# Mutating a nanobody against RsfS

The target was the ribosomal silencing factor RsfS from a Paracoccaceae bacterium.

Target sequence: MQEKSQKTLSTIRDCLEDNKAFDIIEIDLKGKTEEADFMLIATGSSKTQISAISQKVMIKLKKEKVLSKIEGIDNCDWVLIDAGDVILNLFKKEVRNFYDLEKFWGSSF

Starting nanobody, numbered sequentially along the chain: QVQLVESGGGLAKPGGSLRLSCVATGTISSKYRMGWYRQAPGKDRELVAEILSDGGPDYADSVKGRFTISRDDAKNAVYLQMSDLKSEDTAVYYCNIIMIPRGNSLSPPDAYWGQGTRVTVSS

In silico complex, binder last:
């Protein structure tokens, strides 16, 4: 039983870990919305690191032929990568704490 | 696109009570959270209390048991009942809404702020 969304999730999670993003949370969206299967939320230590991680994620998704879109790369306080069935939100810590997306979607550890 | 209007601030004595109100107008999505932040002079803005459109309240530790947030869904309003006020509660109180945009629930949420209402607690 193989899902494309599980492979995409693993690709992004591994990229986040390899590049030292922290406080990585996965949220299962199935049953909560039809727009995606998973949301990843992670924290970067600086705008420069967030930019670098975001670019590496986009490169890996392209290599796996996953259609994806990126928002927020100009500012890098908050970058959103829409990989179809998987959505990545990469934040600076203070911005993450304010928006607290886990409260909207019910986080899982 | 969304406007927040606060009211109910003013002067109180220690141990007293005040009730803050905030009404949101404009295009409000079905998935949002409203609440109150406060900022004392020279300090960072801090969360006081918040409530989700489809959930219960959450409070800062410093106000638990003294403050109560409530919601009126028909008016898109939230209220903060402040009891047992202390001098440490003196601040400008800001209403806030964070909401998931209509049409794409996975887009970045929108955040809006009111202009603030002053609460002063002094003997």
């Amino acid at each position: 039983m193989q899902e494309k969304s599980q492979k995409t999730l693993s690709t992004i999670r591994d990229c986040l870990e390899d590049n030292k993003a922290f406080d990585i949370i996965e949220i299962d969206l199935k049953g909560k919305t039809e727009e995606a299967d998973f949301m990843l939320i992670a924290t970067g230590s600086s705008k420069t690191q967030i930019s670098a991680i975001s670019q590496k994620v986009m490169i890996k998704l392209k290599k796996e032929k996953v259609l994806s879109k990126i928002e927020g790369i100009d500012n890098c306080d908050w970058v959103l990568i829409d990989a179809g069935d998987v959505i990545l939100n990469l934040f600076k810590k203070e911005v993450r704490n304010f928006y607290d997306l886990e409260k909207f979607w019910g986080s899982s550890f | 696109q969304v406007q927040l209007v606060e009211s109910g601030g003013g002067l109180a004595k220690p141990g007293g009570s005040l009730r803050l109100s905030c009404v949101a107008t404009g295009t409000i999505s079905s998935k949002y959270r409203m609440g109150w932040y406060r900022q004392a002079p020279g300090k960072d803005r801090e969360l006081v209390a918040e409530i989700l459109s489809d959930g219960g309240p959450d409070y800062a530790d410093s106000v638990k048991g003294r403050f109560t947030i409530s919601r009126d869904d028909a008016k898109n309003a939230v209220y903060l009942q402040m009891s047992d006020l202390k001098s440490e509660d003196t601040a400008v109180y800001y209403c806030n809404i964070i909401m998931i945009p209509r049409g794409n629930s996975l887009s970045p949420p929108d955040a809006y702020w009111g202009q603030g209402t002053r609460v002063t607690v002094s003997s």

All structures and binding effects described here were computed rather than measured.

## The aromatic patch and target Lys103

The first variant changed the binder's isoleucine 98 to threonine, and predicted affinity fell sharply. This CDR3 isoleucine had rested against target Phe98, Tyr99 and Phe104, whereas threonine no longer reached Phe98. A smaller, polar side chain was probably a poor match for these aromatic rings.

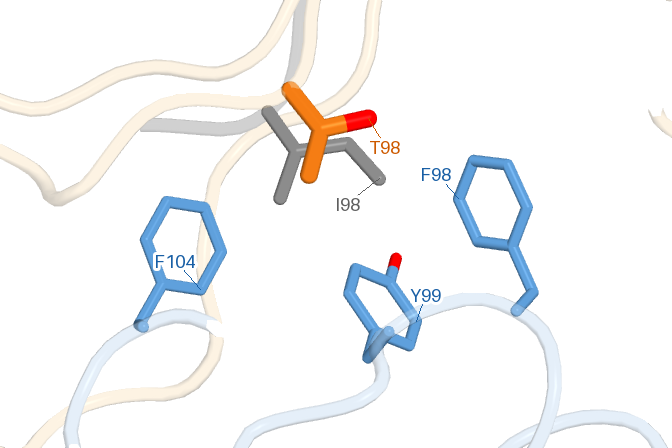
Isoleucine 98 to threonine, with the old side chain gray, the new one orange, and target Phe98, Tyr99 and Phe104 blue. Throughout, dashed lines are the polar contacts of just the one model drawn; some don't hold up in repeat predictions, and the text doesn't count them.

Mutating glutamate 50 to isoleucine in CDR2 reduced predicted binding. Glutamate had formed a salt bridge with target Lys103, while isoleucine found no lasting partner, suggesting that the negative charge was useful.

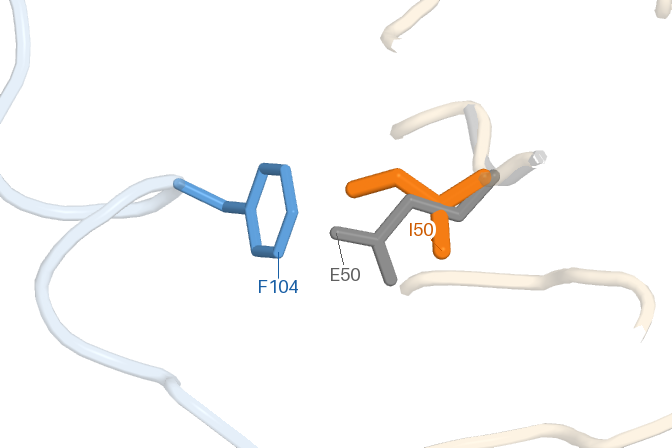
Glutamate 50 to isoleucine near target Phe104, with the old binder overlaid on the new pose.

Changing leucine 52 to glutamine, also in CDR2, raised predicted affinity. Leucine had only grazed target Lys103. Glutamine hydrogen-bonded to that residue's backbone and packed against both it and target Phe104. The amide, which can bond where leucine cannot, plausibly explained the gain. This variant became the parent, the design on which further mutations were built and judged.

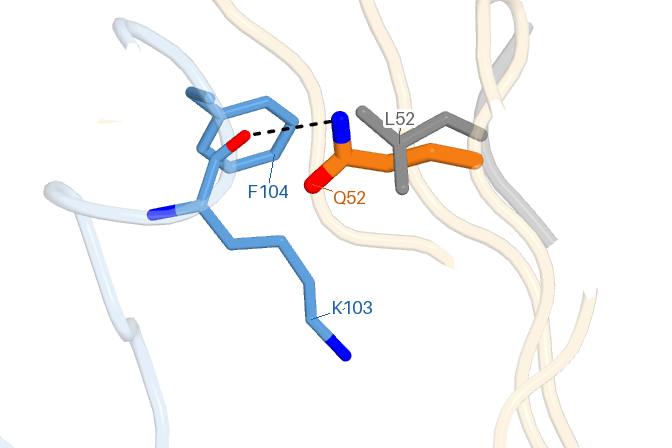
Leucine 52 to glutamine beside target Lys103 and Phe104.

## CDR3 around target Glu35

With glycine 103 to methionine, the binder ranked lower than the parent. Glycine had sat at the edge of target Glu35, while methionine reached target Leu29, Met39, Ile87 and Trp105. The pose shifted, however, and binder Ser105 exchanged its hydrogen bonding with target Glu35 for Glu71. The added hydrophobic contact apparently did not repay the rearrangement.

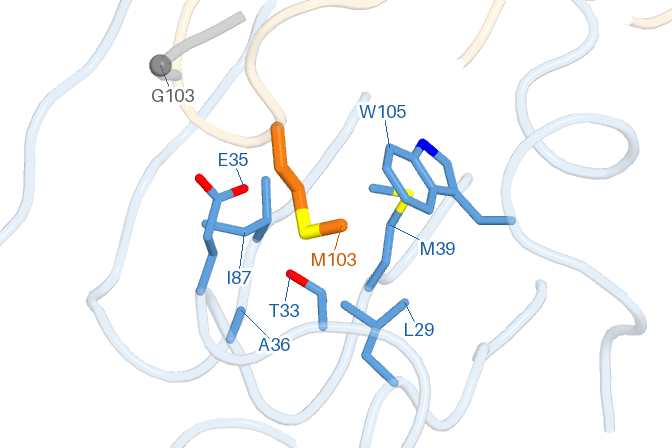
Glycine 103 to methionine among target Leu29, Glu35, Met39, Ile87 and Trp105, with the old binder overlaid on the new pose.

Mutating leucine 106 to valine improved predicted binding. Leucine had contacted target Leu29, Glu35, Ala36, Ile87 and Trp105. Valine kept Glu35 and Ile87, added Met39, and took over backbone hydrogen bonding to Glu35 from binder Ser105. Binder Arg102 also gained a salt bridge to target Glu35, and binder Asn104 a backbone hydrogen bond to target Thr33. The shorter side chain may have let the loop settle more favorably, and Val106 was carried forward with Gln52.

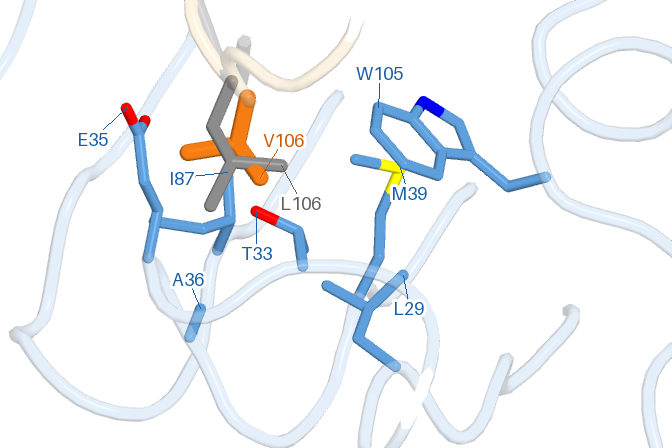
Leucine 106 to valine among target Leu29, Thr33, Glu35, Met39, Ile87 and Trp105.

Serine 105 to glycine lowered predicted affinity. Serine's hydrogen bond to target Glu35 disappeared, leaving only faint contact with target Glu35 and Trp105. The cost could have come from that bond or from glycine making the loop more flexible.

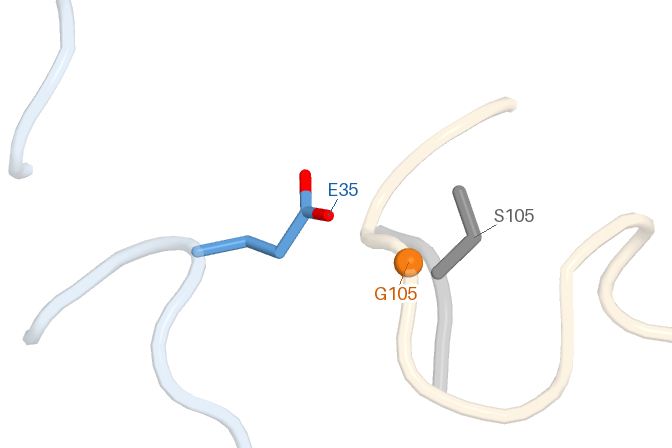
Serine 105 to glycine beside target Glu35.

A variant combining tyrosine 32 to threonine in CDR1 with valine 106 to isoleucine ranked lower. Either residue at binder position 32 merely brushed target Phe104. Ile106 kept the backbone bond to target Glu35 but lost target Met39, and binder Arg102 lost its salt bridge. That hinted at a poorer loop fit, although neither mutation was tested alone.

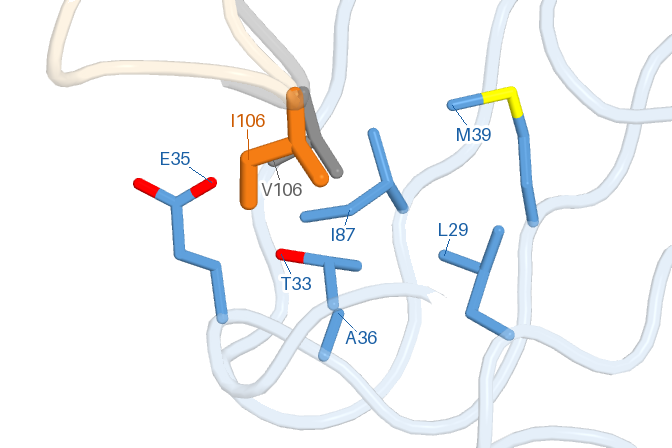
Valine 106 to isoleucine near target Glu35, Met39 and Ile87.

Changing arginine 102 to proline left predicted binding essentially unchanged. Proline gave up the salt bridge to target Glu35 and made no stable contact in its place, so that bridge appeared dispensable. The parent kept arginine.

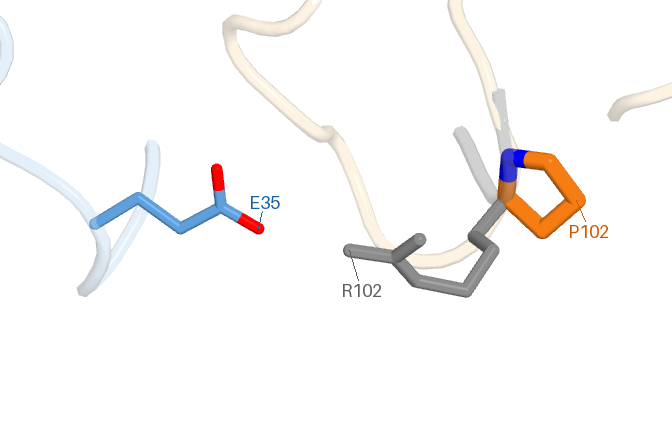
Arginine 102 to proline beside target Glu35.

## CDR1 against target Tyr99 and Phe104

Tyrosine 32 to asparagine together with arginine 33 to aspartate caused a large fall in predicted affinity. Binder Tyr32 had made little contact, but Arg33 had hydrogen-bonded to the backbone of target Tyr99 and lain against target Phe104. The variant could not be placed reliably on the target, so its contacts were unknown.

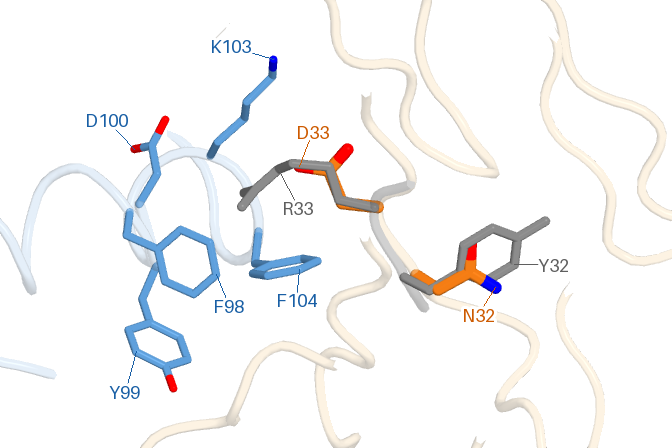
Tyrosine 32 to asparagine and arginine 33 to aspartate, overlaid on the parent's pose near target Tyr99, Asp100 and Phe104.

Arginine 33 to aspartate alone also ranked far lower, again without a trustworthy pose, so this mutation was enough to do the damage. Aspartate cannot donate arginine's hydrogen bonds, offers less surface to an aromatic ring, and may have been repelled by target Asp100.

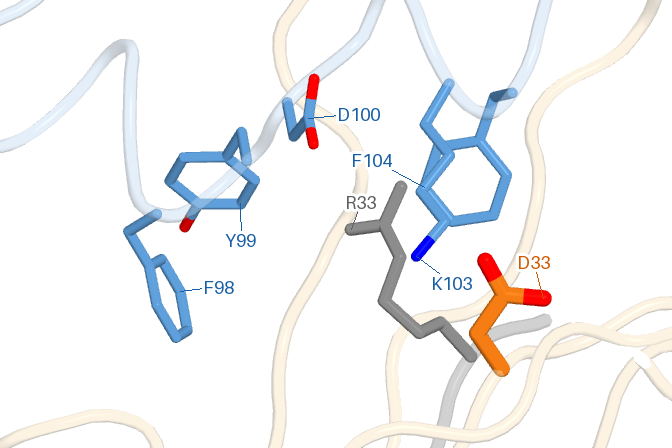
Arginine 33 to aspartate, overlaid on the parent's pose near target Tyr99, Asp100 and Phe104.

## The target's Trp78 surface and the CDR2 edge

After mutation of proline 108 to leucine in CDR3, predicted affinity stayed about level. Proline had touched target Trp78 and Leu80, while leucine touched Trp78, Phe91 and Tyr99. Binder Ser105, Pro109 and Ala111 each lost contact elsewhere, perhaps offsetting the new packing, and leucine was not kept.

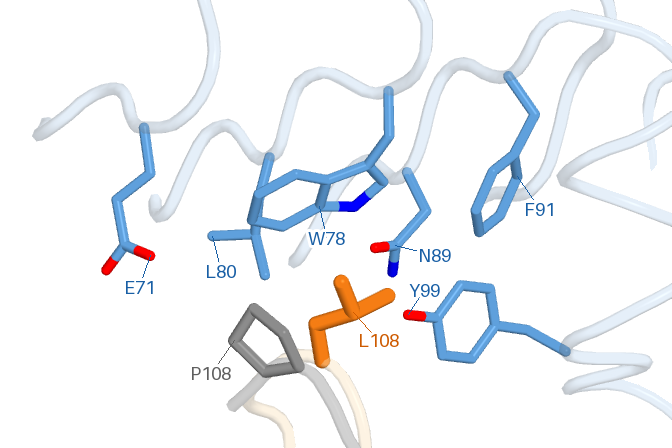
Proline 108 to leucine among target Trp78, Leu80, Phe91 and Tyr99.

Pairing glutamate 50 to aspartate with proline 108 to arginine raised predicted affinity. Asp50 preserved the salt bridge to target Lys103 without glutamate's close approach to the like-charged target Asp100. Arg108 still packed against target Trp78 and Leu80, and added a salt bridge to target Glu71 and a hydrogen bond to the Trp78 backbone. Less repulsion, new polar contacts or both could have been responsible. Both mutations entered the parent.

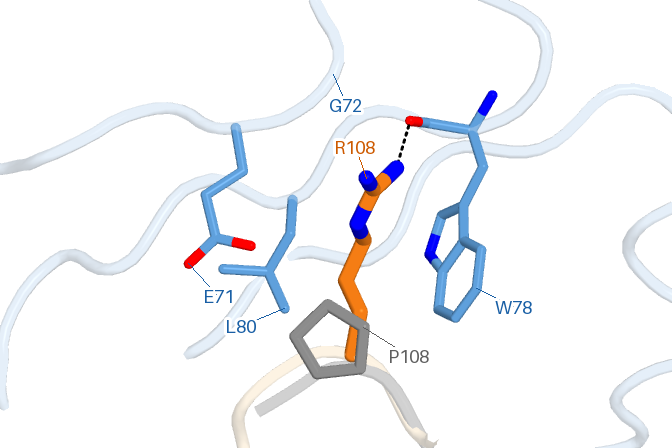
Proline 108 to arginine beside target Glu71, Trp78 and Leu80.

Glutamine 52 to isoleucine, combined with reverting arginine 108 to proline, reduced predicted binding. Both positions kept their packing partners, but the bonds to the target backbone at Lys103 and Trp78 vanished, as did the bridge to target Glu71. These polar contacts seemed to add something beyond packing, though the two positions' shares could not be separated.

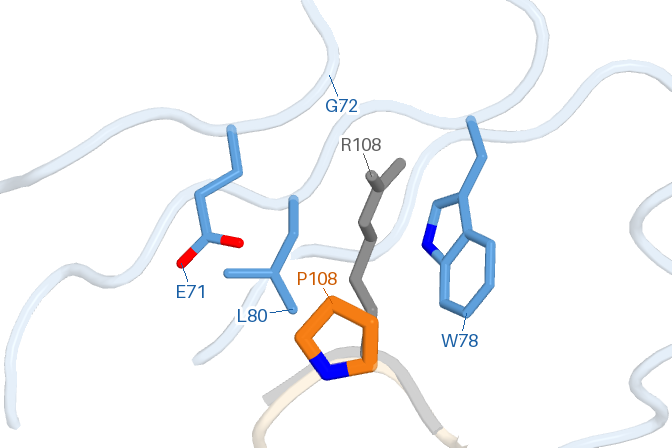
Arginine 108 to proline beside target Glu71, Trp78 and Leu80.

## CDR3 along the target's aromatic residues

The variant with isoleucine 100 to leucine and serine 105 to leucine ranked far below the parent. Binder position 100 still contacted target Phe104 and Trp105, and Leu105 packed against target Glu35, Met39 and Trp105, where serine had made little contact. However, the loop lost its backbone hydrogen bonds to target Thr33 and Glu35, along with the binder Arg102 salt bridge. Bulk at 105 may have displaced the loop, but an effect of Leu100 could not be excluded.

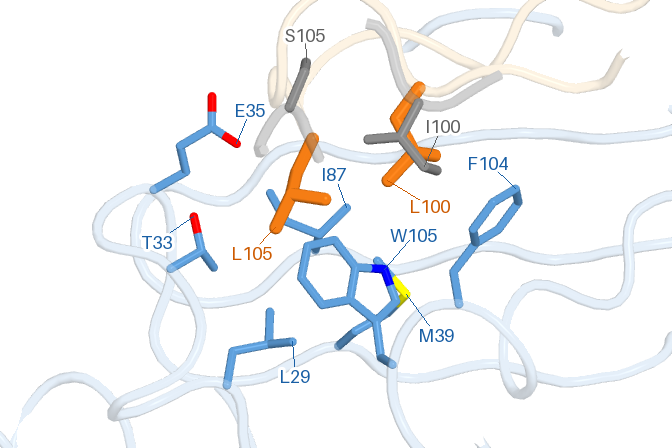
Isoleucine 100 to leucine and serine 105 to leucine near target Thr33, Glu35, Met39, Phe104 and Trp105.

Tyrosine 32 to arginine plus serine 105 to arginine strongly reduced predicted binding. Like the residues they replaced, both arginines hardly met the target. Binder Arg102 lost its salt bridge and Val106 lost target Met39, but these modest changes did not explain so large a drop.

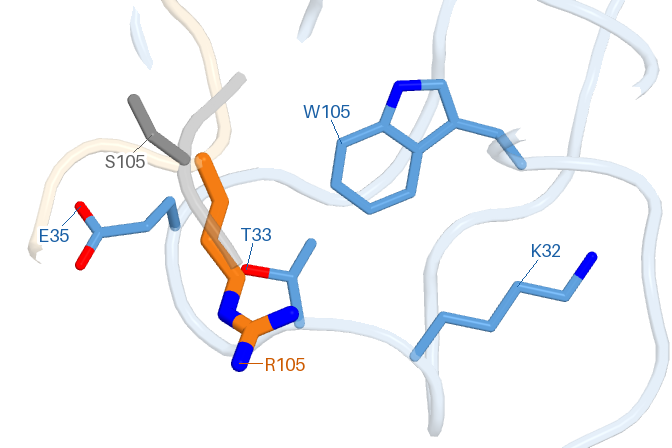
Serine 105 to arginine near target Lys32, Thr33, Glu35 and Trp105.

With proline 109 to threonine and alanine 111 to valine, predicted affinity fell steeply. Thr109 kept proline's contact with target Trp78 but lost Leu101, while Val111 touched target Phe98 and Tyr99 as alanine had. Binder Asn96 lost target Phe98, and the salt bridges from binder Arg102 and Arg108 disappeared. Lost proline rigidity or crowding by valine might have disturbed the loop.

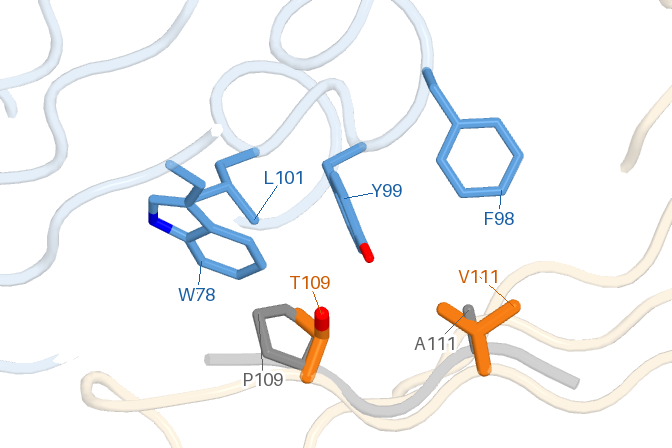
Proline 109 to threonine and alanine 111 to valine against target Trp78, Phe98, Tyr99 and Leu101.

## What RsfS wants from a binder

The best design carried glutamate 50 to aspartate, leucine 52 to glutamine, leucine 106 to valine and proline 108 to arginine. It ranked far higher than the starting nanobody, with a confidently predicted interface.

Final sequence: QVQLVESGGGLAKPGGSLRLSCVATGTISSKYRMGWYRQAPGKDRELVADIQSDGGPDYADSVKGRFTISRDDAKNAVYLQMSDLKSEDTAVYYCNIIMIPRGNSVSRPDAYWGQGTRVTVSS

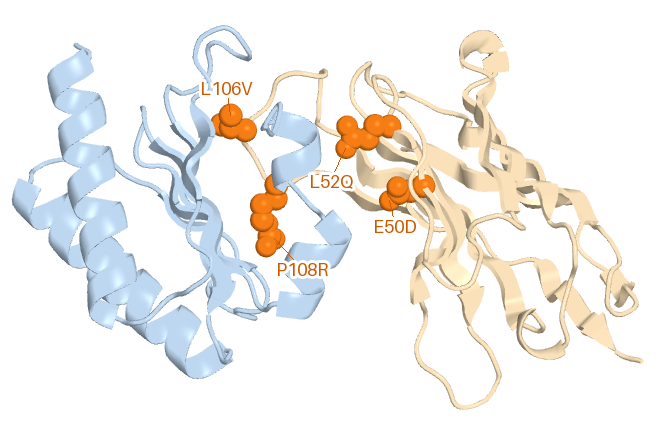
The final complex, with the target pale blue, the binder pale orange and the mutated side chains as orange spheres.

The predictions favored hydrophobic cover for target Phe98, Tyr99, Phe104 and Trp105, supplied by binder Tyr37, Ile98, Ile100, Ala111 and Trp113, with Pro109 against target Trp78 and Leu101. Around that core, they favored binder Arg33 and Gln52 bonding to the target backbone, and acidic residues at binder 50 and 58 facing target Lys103. In CDR3, they preferred serine at 105 and a compact valine at 106, whose backbone met target Glu35. Arg108, reaching target Glu71, was favored in combination with Asp50.

The predictions argued most strongly against aspartate at binder 33 and threonine at 98, and also against isoleucine at 50, methionine at 103 and glycine at 105. Large residues at 105 and changes at 109 and 111 ranked poorly too, though only paired mutations tested them. Extra hydrophobic contact brought no predicted gain when CDR3 lost its hydrogen bonding around target Glu35.